A nanobody against a Bacillaceae DUF1128 domain-containing protein

A glutamate on one of the target's helices meets arginine, asparagine, isoleucine and tryptophan side chains from the starting nanobody's CDR2. It lies in a largely helical, acidic site on a DUF1128 domain-containing protein from Bacillaceae. All complexes here are models, and all binding outcomes are predicted from them rather than measured.

Target sequence: MDLSVKSGENVAFMLEQMQKQMQVVNSGVMKPEDYDIEQYDDLKDLHAYVMKKNHFSVRETEGIIQELSDLRKK

Starting nanobody: QVKLEESGGGSVQAGGSLRLSCAASGHTSNVAVIGWFRQVPGKEREGVARINVLIGIAWYADSVRDRFTISQDNAKNTVYLQMNSLKLEDTAIYYCTLREQAGSGMWEGFSVWGQGTQVTVSS

Co-folded model of the target and the binder:
Amino acid sequence: MDLSVKSGENVAFMLEQMQKQMQVVNSGVMKPEDYDIEQYDDLKDLHAYVMKKNHFSVRETEGIIQELSDLRKK
Amino acid sequence: QVKLEESGGGSVQAGGSLRLSCAASGHTSNVAVIGWFRQVPGKEREGVARINVLIGIAWYADSVRDRFTISQDNAKNTVYLQMNSLKLEDTAIYYCTLREQAGSGMWEGFSVWGQGTQVTVSS
């Protein structure tokens, strides 16, 4: 998947990858429809951060969820 | 509860650098985001940079991206703003601020503010 191309399909892909990497169950912030193309580059940066990590503490998971929540469209 | 103290402001020629510091003290266990806003007299405050202290990820206003870097030193409860390649339009009062709550929007919900430090960029 070429993430340099901004698309809704790539938004959904990044969120799915993050959900799997973090091993989270059913998070309210993982709905692709809640994100615009305007937030794409910021979401891509967060995705890159998450995909570099192998383990997530509860505090780290909370912090990532907070950032996803901040990136959602109003 | 939580107090913020800014330092490092001053005058510099265009193209120069400054490093701002923000020391947080008091009951800091609930702090989620620390950041910097700036204000030119007669204009609204605008977000500059902010960092999630839980995970260390940072976000920047487009006007300062690639020139400014925010970082944290958890051992000192201190956040820094490294400002490089300064321009005349970076002249402002810079305020350190924090947010304890998530989900408000990237630049919203900040509730504790420092007194500000002046940054002046001259030609």

Numbering is sequential along each chain, with no antibody scheme. The glutamate is the target's E67, and the binder's R50 forms salt bridges with it and with nearby D70. Each step changes the template, the best design so far, and is compared with it.

The first step is A102→E in CDR3, where the alanine rests against the target's Q66. The change is computed to be neutral, and the template stays. The glutamate only grazes Q66 and finds no charged partner, which may explain the lack of gain.

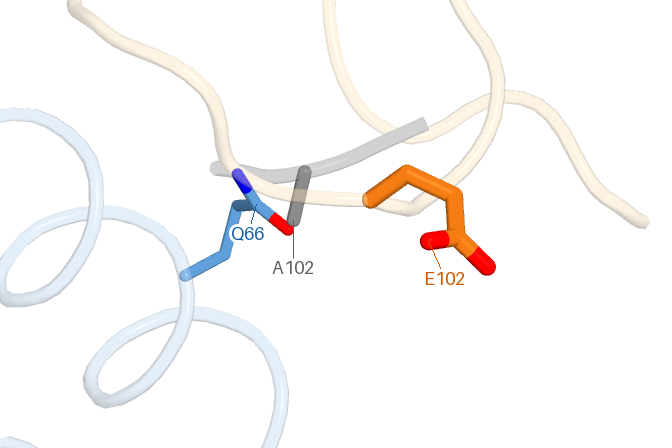
A102→E beside the target's Q66, with the old side chain gray, the new one orange and target residues blue. Each close-up shows one of several predicted models, with close polar atoms joined by dashes; the discussion ignores those that don't recur across predictions.

Next come A102→L and G103→L. The alanine touches the target's Q66, and the glycine backbone hydrogen-bonds to its D70. By the model, the pair is less likely to bind and is dropped. L102 makes a backbone hydrogen bond to Q66 and L103 lies against S69, but position 103 loses D70, and the binder's I57 leaves the target's L46 and E67. The added bulk may shift the binder, though neither leucine can be singled out.

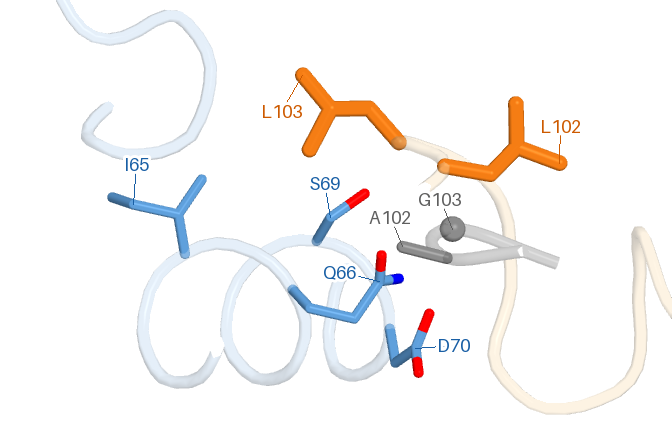
A102→L and G103→L with the target's I65, Q66, S69 and D70.

N52→T replaces a CDR2 asparagine that hydrogen-bonds to the target's E67 and G63 backbone. This is computed to be unfavorable and is set aside. No reliable complex emerges. The shorter, branched threonine probably cannot reproduce the amide's bonds.

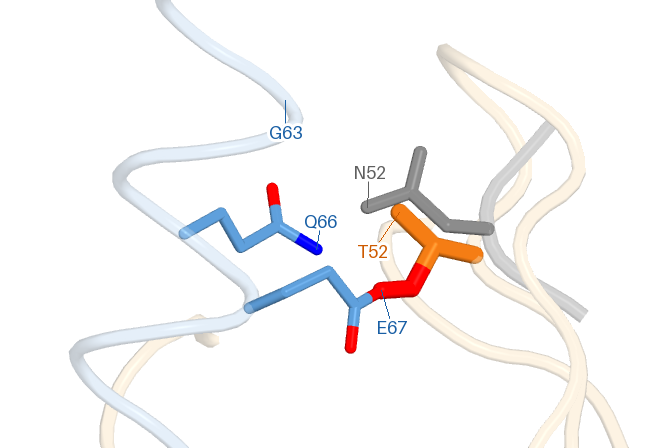
N52→T with the target's G63, Q66 and E67.

In CDR1, A32→P changes a residue that just brushes the target's Q66. The design is about as likely to bind, by the model, so alanine stays. Proline sits more fully against Q66, apparently too small a gain to matter.

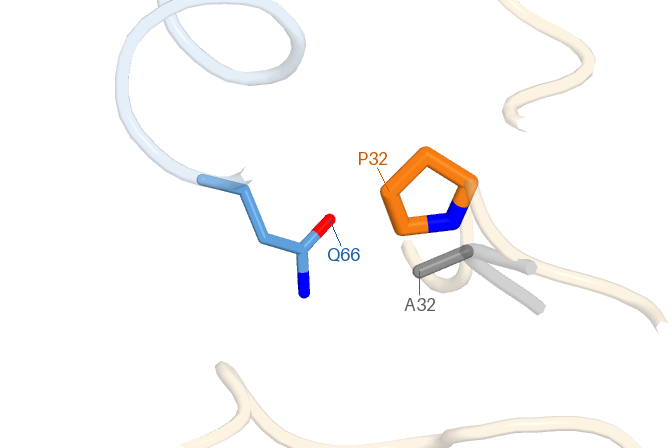
A32→P beside the target's Q66.

V53→E and G103→Y come together. The CDR2 valine grazes the target's R59, while the glycine backbone bonds to D70. The computed effect is neutral, and neither is kept. E53 forms no salt bridge with R59, and Y103 only skims S69 and D70, so neither new side chain seems to find a useful partner.

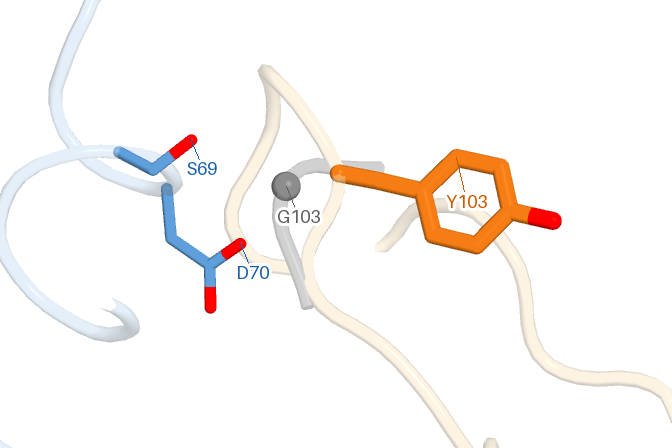
G103→Y with the target's S69 and D70.

W59→K replaces a CDR2 tryptophan that lies across the target's D42, D45 and L46 and hydrogen-bonds to E67. The change is computed to be favorable, and K59 enters the template. Lysine gives up those contacts for a salt bridge with D42, while the binder's R99 gains a hydrogen bond to the target's Q66. A positive charge plausibly suits this pair of aspartates better than an aromatic ring does.

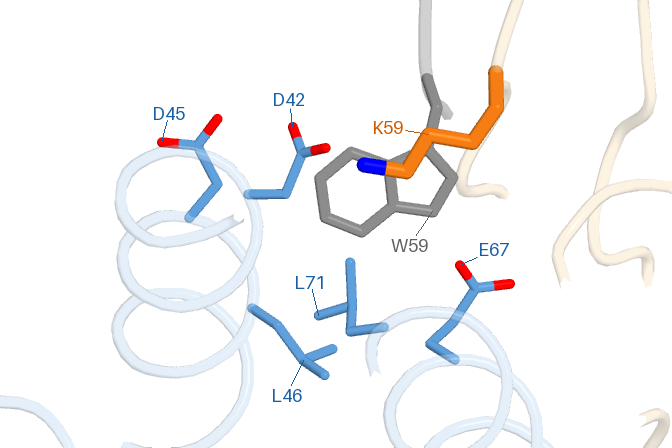
W59→K with the target's D42, D45, L46, E67 and L71.

I55→N alters the CDR2 residue nestled among the target's Y49, E60, G63 and I64. By the model, this design is far less likely to bind, and isoleucine stays. The binder finds no dependable placement. A polar amide is probably a poor substitute on the nonpolar surface offered by Y49 and I64.

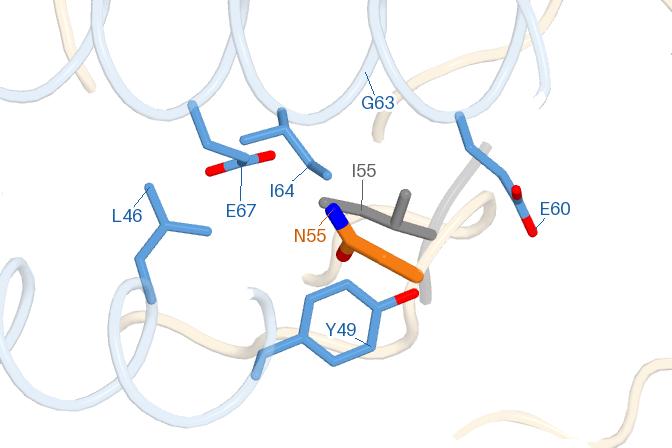
I55→N with the target's L46, Y49, E60, G63, I64 and E67.

A102→H returns to the alanine against the target's Q66. It is computed to be neutral and is not adopted. H102 bonds to Q66 through its backbone, while the binder's R99 loses its own bond to that glutamine, perhaps an even trade.

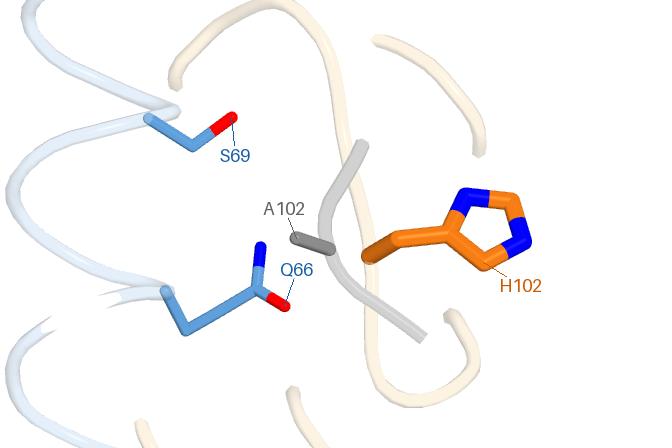
A102→H with the target's Q66 and S69.

N52→Y puts an aromatic ring where the asparagine bonds to the target's G63 and E67. The computed effect is strongly unfavorable, and the template stands. The model cannot place the binder with confidence. Tyrosine is likely too large for a position this close to the helix backbone.

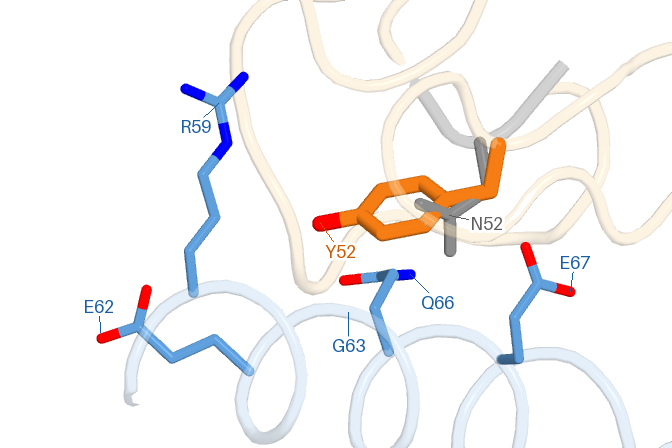
N52→Y with the target's R59, E62, G63, Q66 and E67.

I55→W is paired with S104→R. The isoleucine sits against the target's Y49, E60, G63 and I64, and the CDR3 serine now only brushes S69 and K74. The pair is far less likely to bind, by the model, and is discarded. No convincing complex forms. Tryptophan may overfill the isoleucine's niche, but this step cannot separate the two changes.

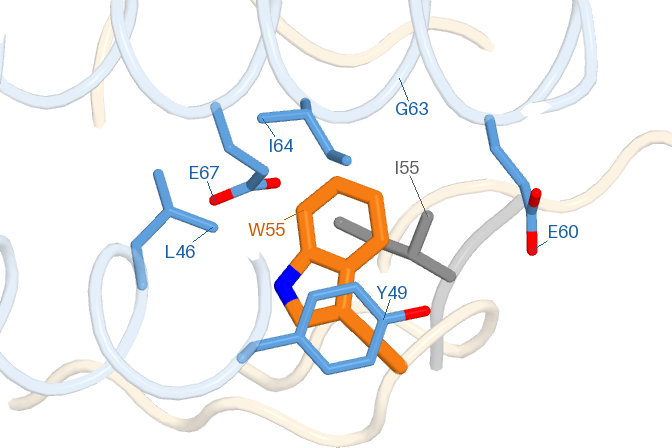
I55→W with the target's L46, Y49, E60, G63, I64 and E67.

N52→R swaps the amide bonded to the target's G63 and E67 for a long, positive side chain. It is computed to be strongly unfavorable, so asparagine stays. R52 does form salt bridges with E67 and D70 and a hydrogen bond to Q66, but the bond to the G63 backbone goes, as do the binder's A32 and R99 contacts with Q66. The contacts alone do not explain so large a drop. Together with threonine and tyrosine, this suggests that the position depends on asparagine's particular size and bonding geometry.

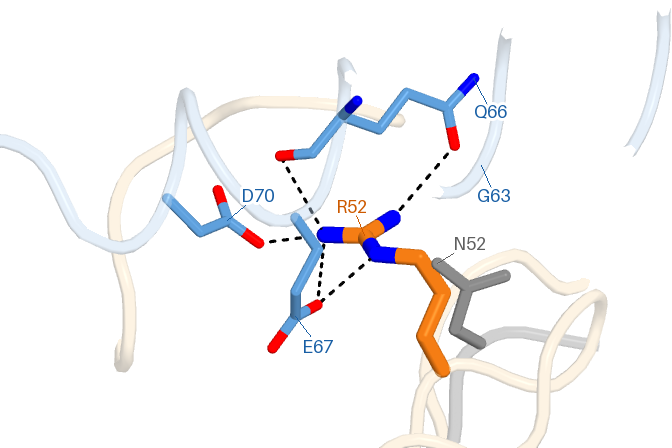
N52→R with the target's G63, Q66, E67 and D70.

The next step combines V33→M with S104→R. The CDR1 valine has no lasting contact with the target, and the serine grazes its S69 and K74. By the model, the design is more likely to bind, and both changes join the template. M33 reaches Q66. R104 forms a salt bridge with the target's D34, lies along R72, K73 and K74, and hydrogen-bonds to the K73 backbone, despite the like charge of R72 nearby. The longer side chains seem to widen the interface, though their shares are unknown. With arginine tolerated here, tryptophan becomes the likelier cause of the earlier paired loss.

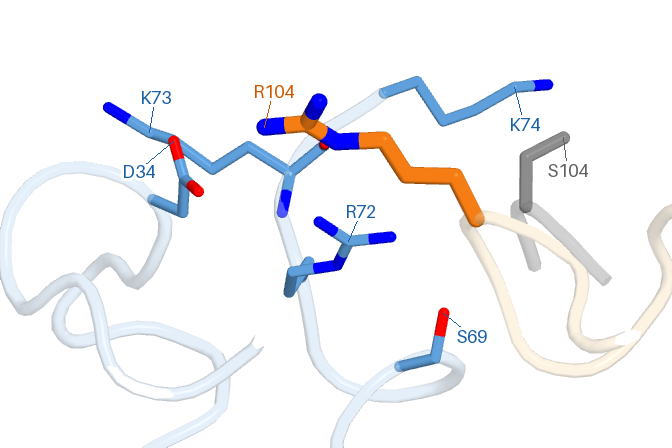
S104→R with the target's D34, S69, R72, K73 and K74.

N52→Y is now tried with L54→I. The asparagine bonds to the target's G63 and E67, and the CDR2 leucine rests on E62 and G63. This pair is computed to be strongly unfavorable and is dropped. No trustworthy complex results. Tyrosine alone did the same, so little can be inferred about I54.

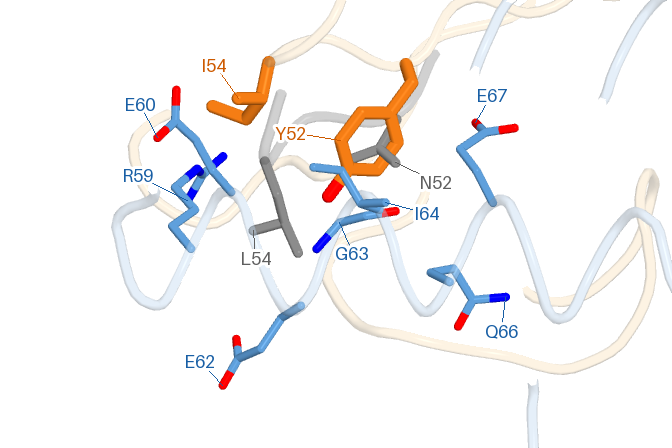
N52→Y and L54→I with the target's R59, E60, E62, G63, I64, Q66 and E67.

R99→K changes a CDR3 arginine that hydrogen-bonds to the target's Q66 and forms a salt bridge with D70. The result is far more likely to bind, by the model, and becomes the template. K99 keeps the D70 bridge and releases Q66. The binder's M33 now also touches D70, and its K59 adds a salt bridge with the target's D45, while backbone bonds from E100 to Q66 and from G103 to S69 disappear. Lysine's smaller head may let neighbors settle around D70, although the contacts only partly account for the size of the gain.

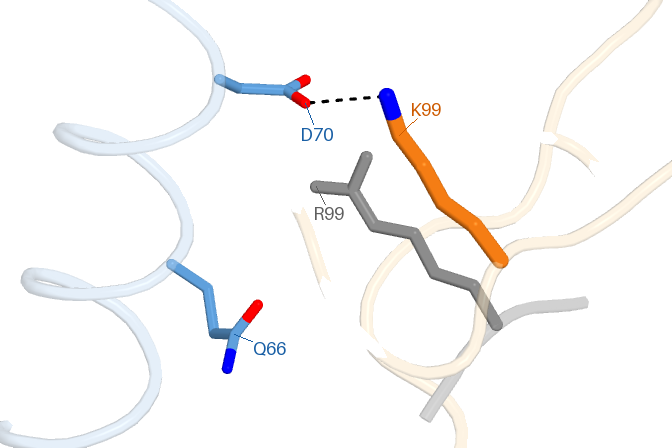
R99→K with the target's Q66 and D70.

M33→L comes with Q101→Y. The methionine lies against the target's Q66 and D70, and the CDR3 glutamine lightly touches Q66. The combination is computed to be unfavorable and is left out. L33 keeps only D70, Y101 makes no lasting contact, and the binder's A102 loses a backbone bond to the target's S69. Leucine may lack methionine's reach, but either change could be responsible.

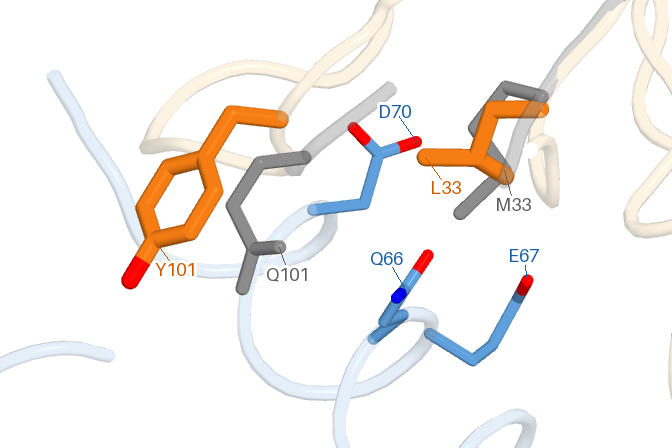
M33→L and Q101→Y with the target's Q66, E67 and D70.

M106→L changes a CDR3 residue whose backbone hydrogen-bonds to the backbone of the target's D70. The design is about equally likely to bind, by the model, and methionine stays. Leucine keeps that bond and leans on D70 and L71, while the binder's K59 loses its bridge to the target's D45. The gain and loss may cancel.

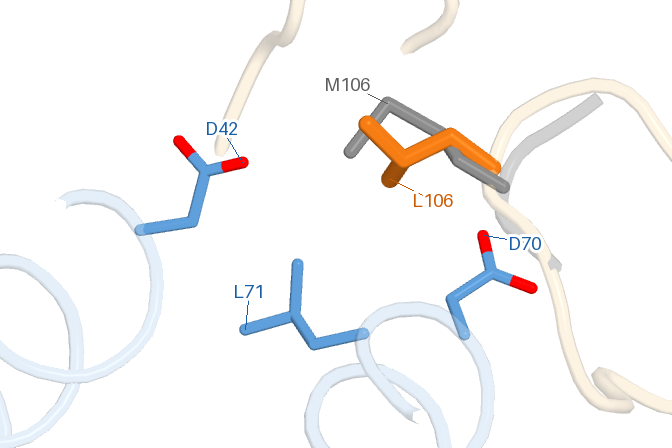
M106→L with the target's D42, D70 and L71.

The best design carries V33→M, W59→K, R99→K and S104→R. By the model, it is far more likely to bind than the starting nanobody, and its interface is predicted with confidence.

Final nanobody: QVKLEESGGGSVQAGGSLRLSCAASGHTSNVAMIGWFRQVPGKEREGVARINVLIGIAKYADSVRDRFTISQDNAKNTVYLQMNSLKLEDTAIYYCTLKEQAGRGMWEGFSVWGQGTQVTVSS

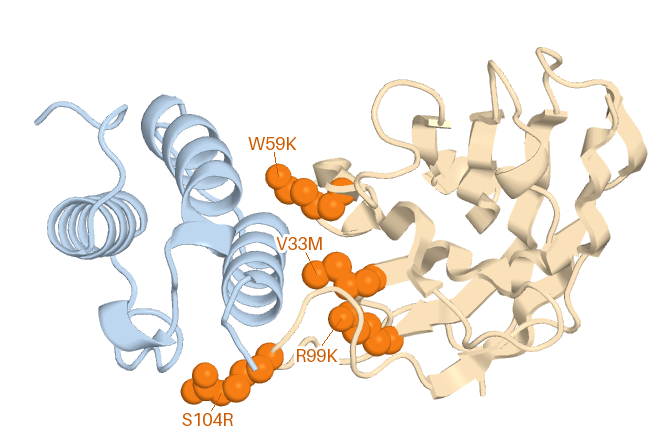
The final complex, with the target pale blue, the binder pale orange and side chains that differ from the start as orange spheres.

Against this target, the predictions favor a closely fitted CDR2 with well-placed positive charges around it. The binder's N52 supplies a compact amide for the target's G63 backbone and E67, and I55 supplies a medium-sized nonpolar side chain for Y49 and I64. The binder's R50 pairs with E67 and D70. Lysine is preferred at binder position 59, facing D42 and D45, and at 99, facing D70. M33, across the target's Q66 and D70, and R104, reaching its D34, are favored as a pair. The CDR3 backbone bonds along the end of the helix, and E108 meets the target's K74.

The predictions argue against threonine, tyrosine or arginine at binder position 52, even when new salt bridges appear, and against asparagine and probably tryptophan at 55. They also disfavor leucines at 102 and 103 together, and L33 combined with Y101. The single changes tried at 32, 102 and 106 are tolerated but bring no computed gain.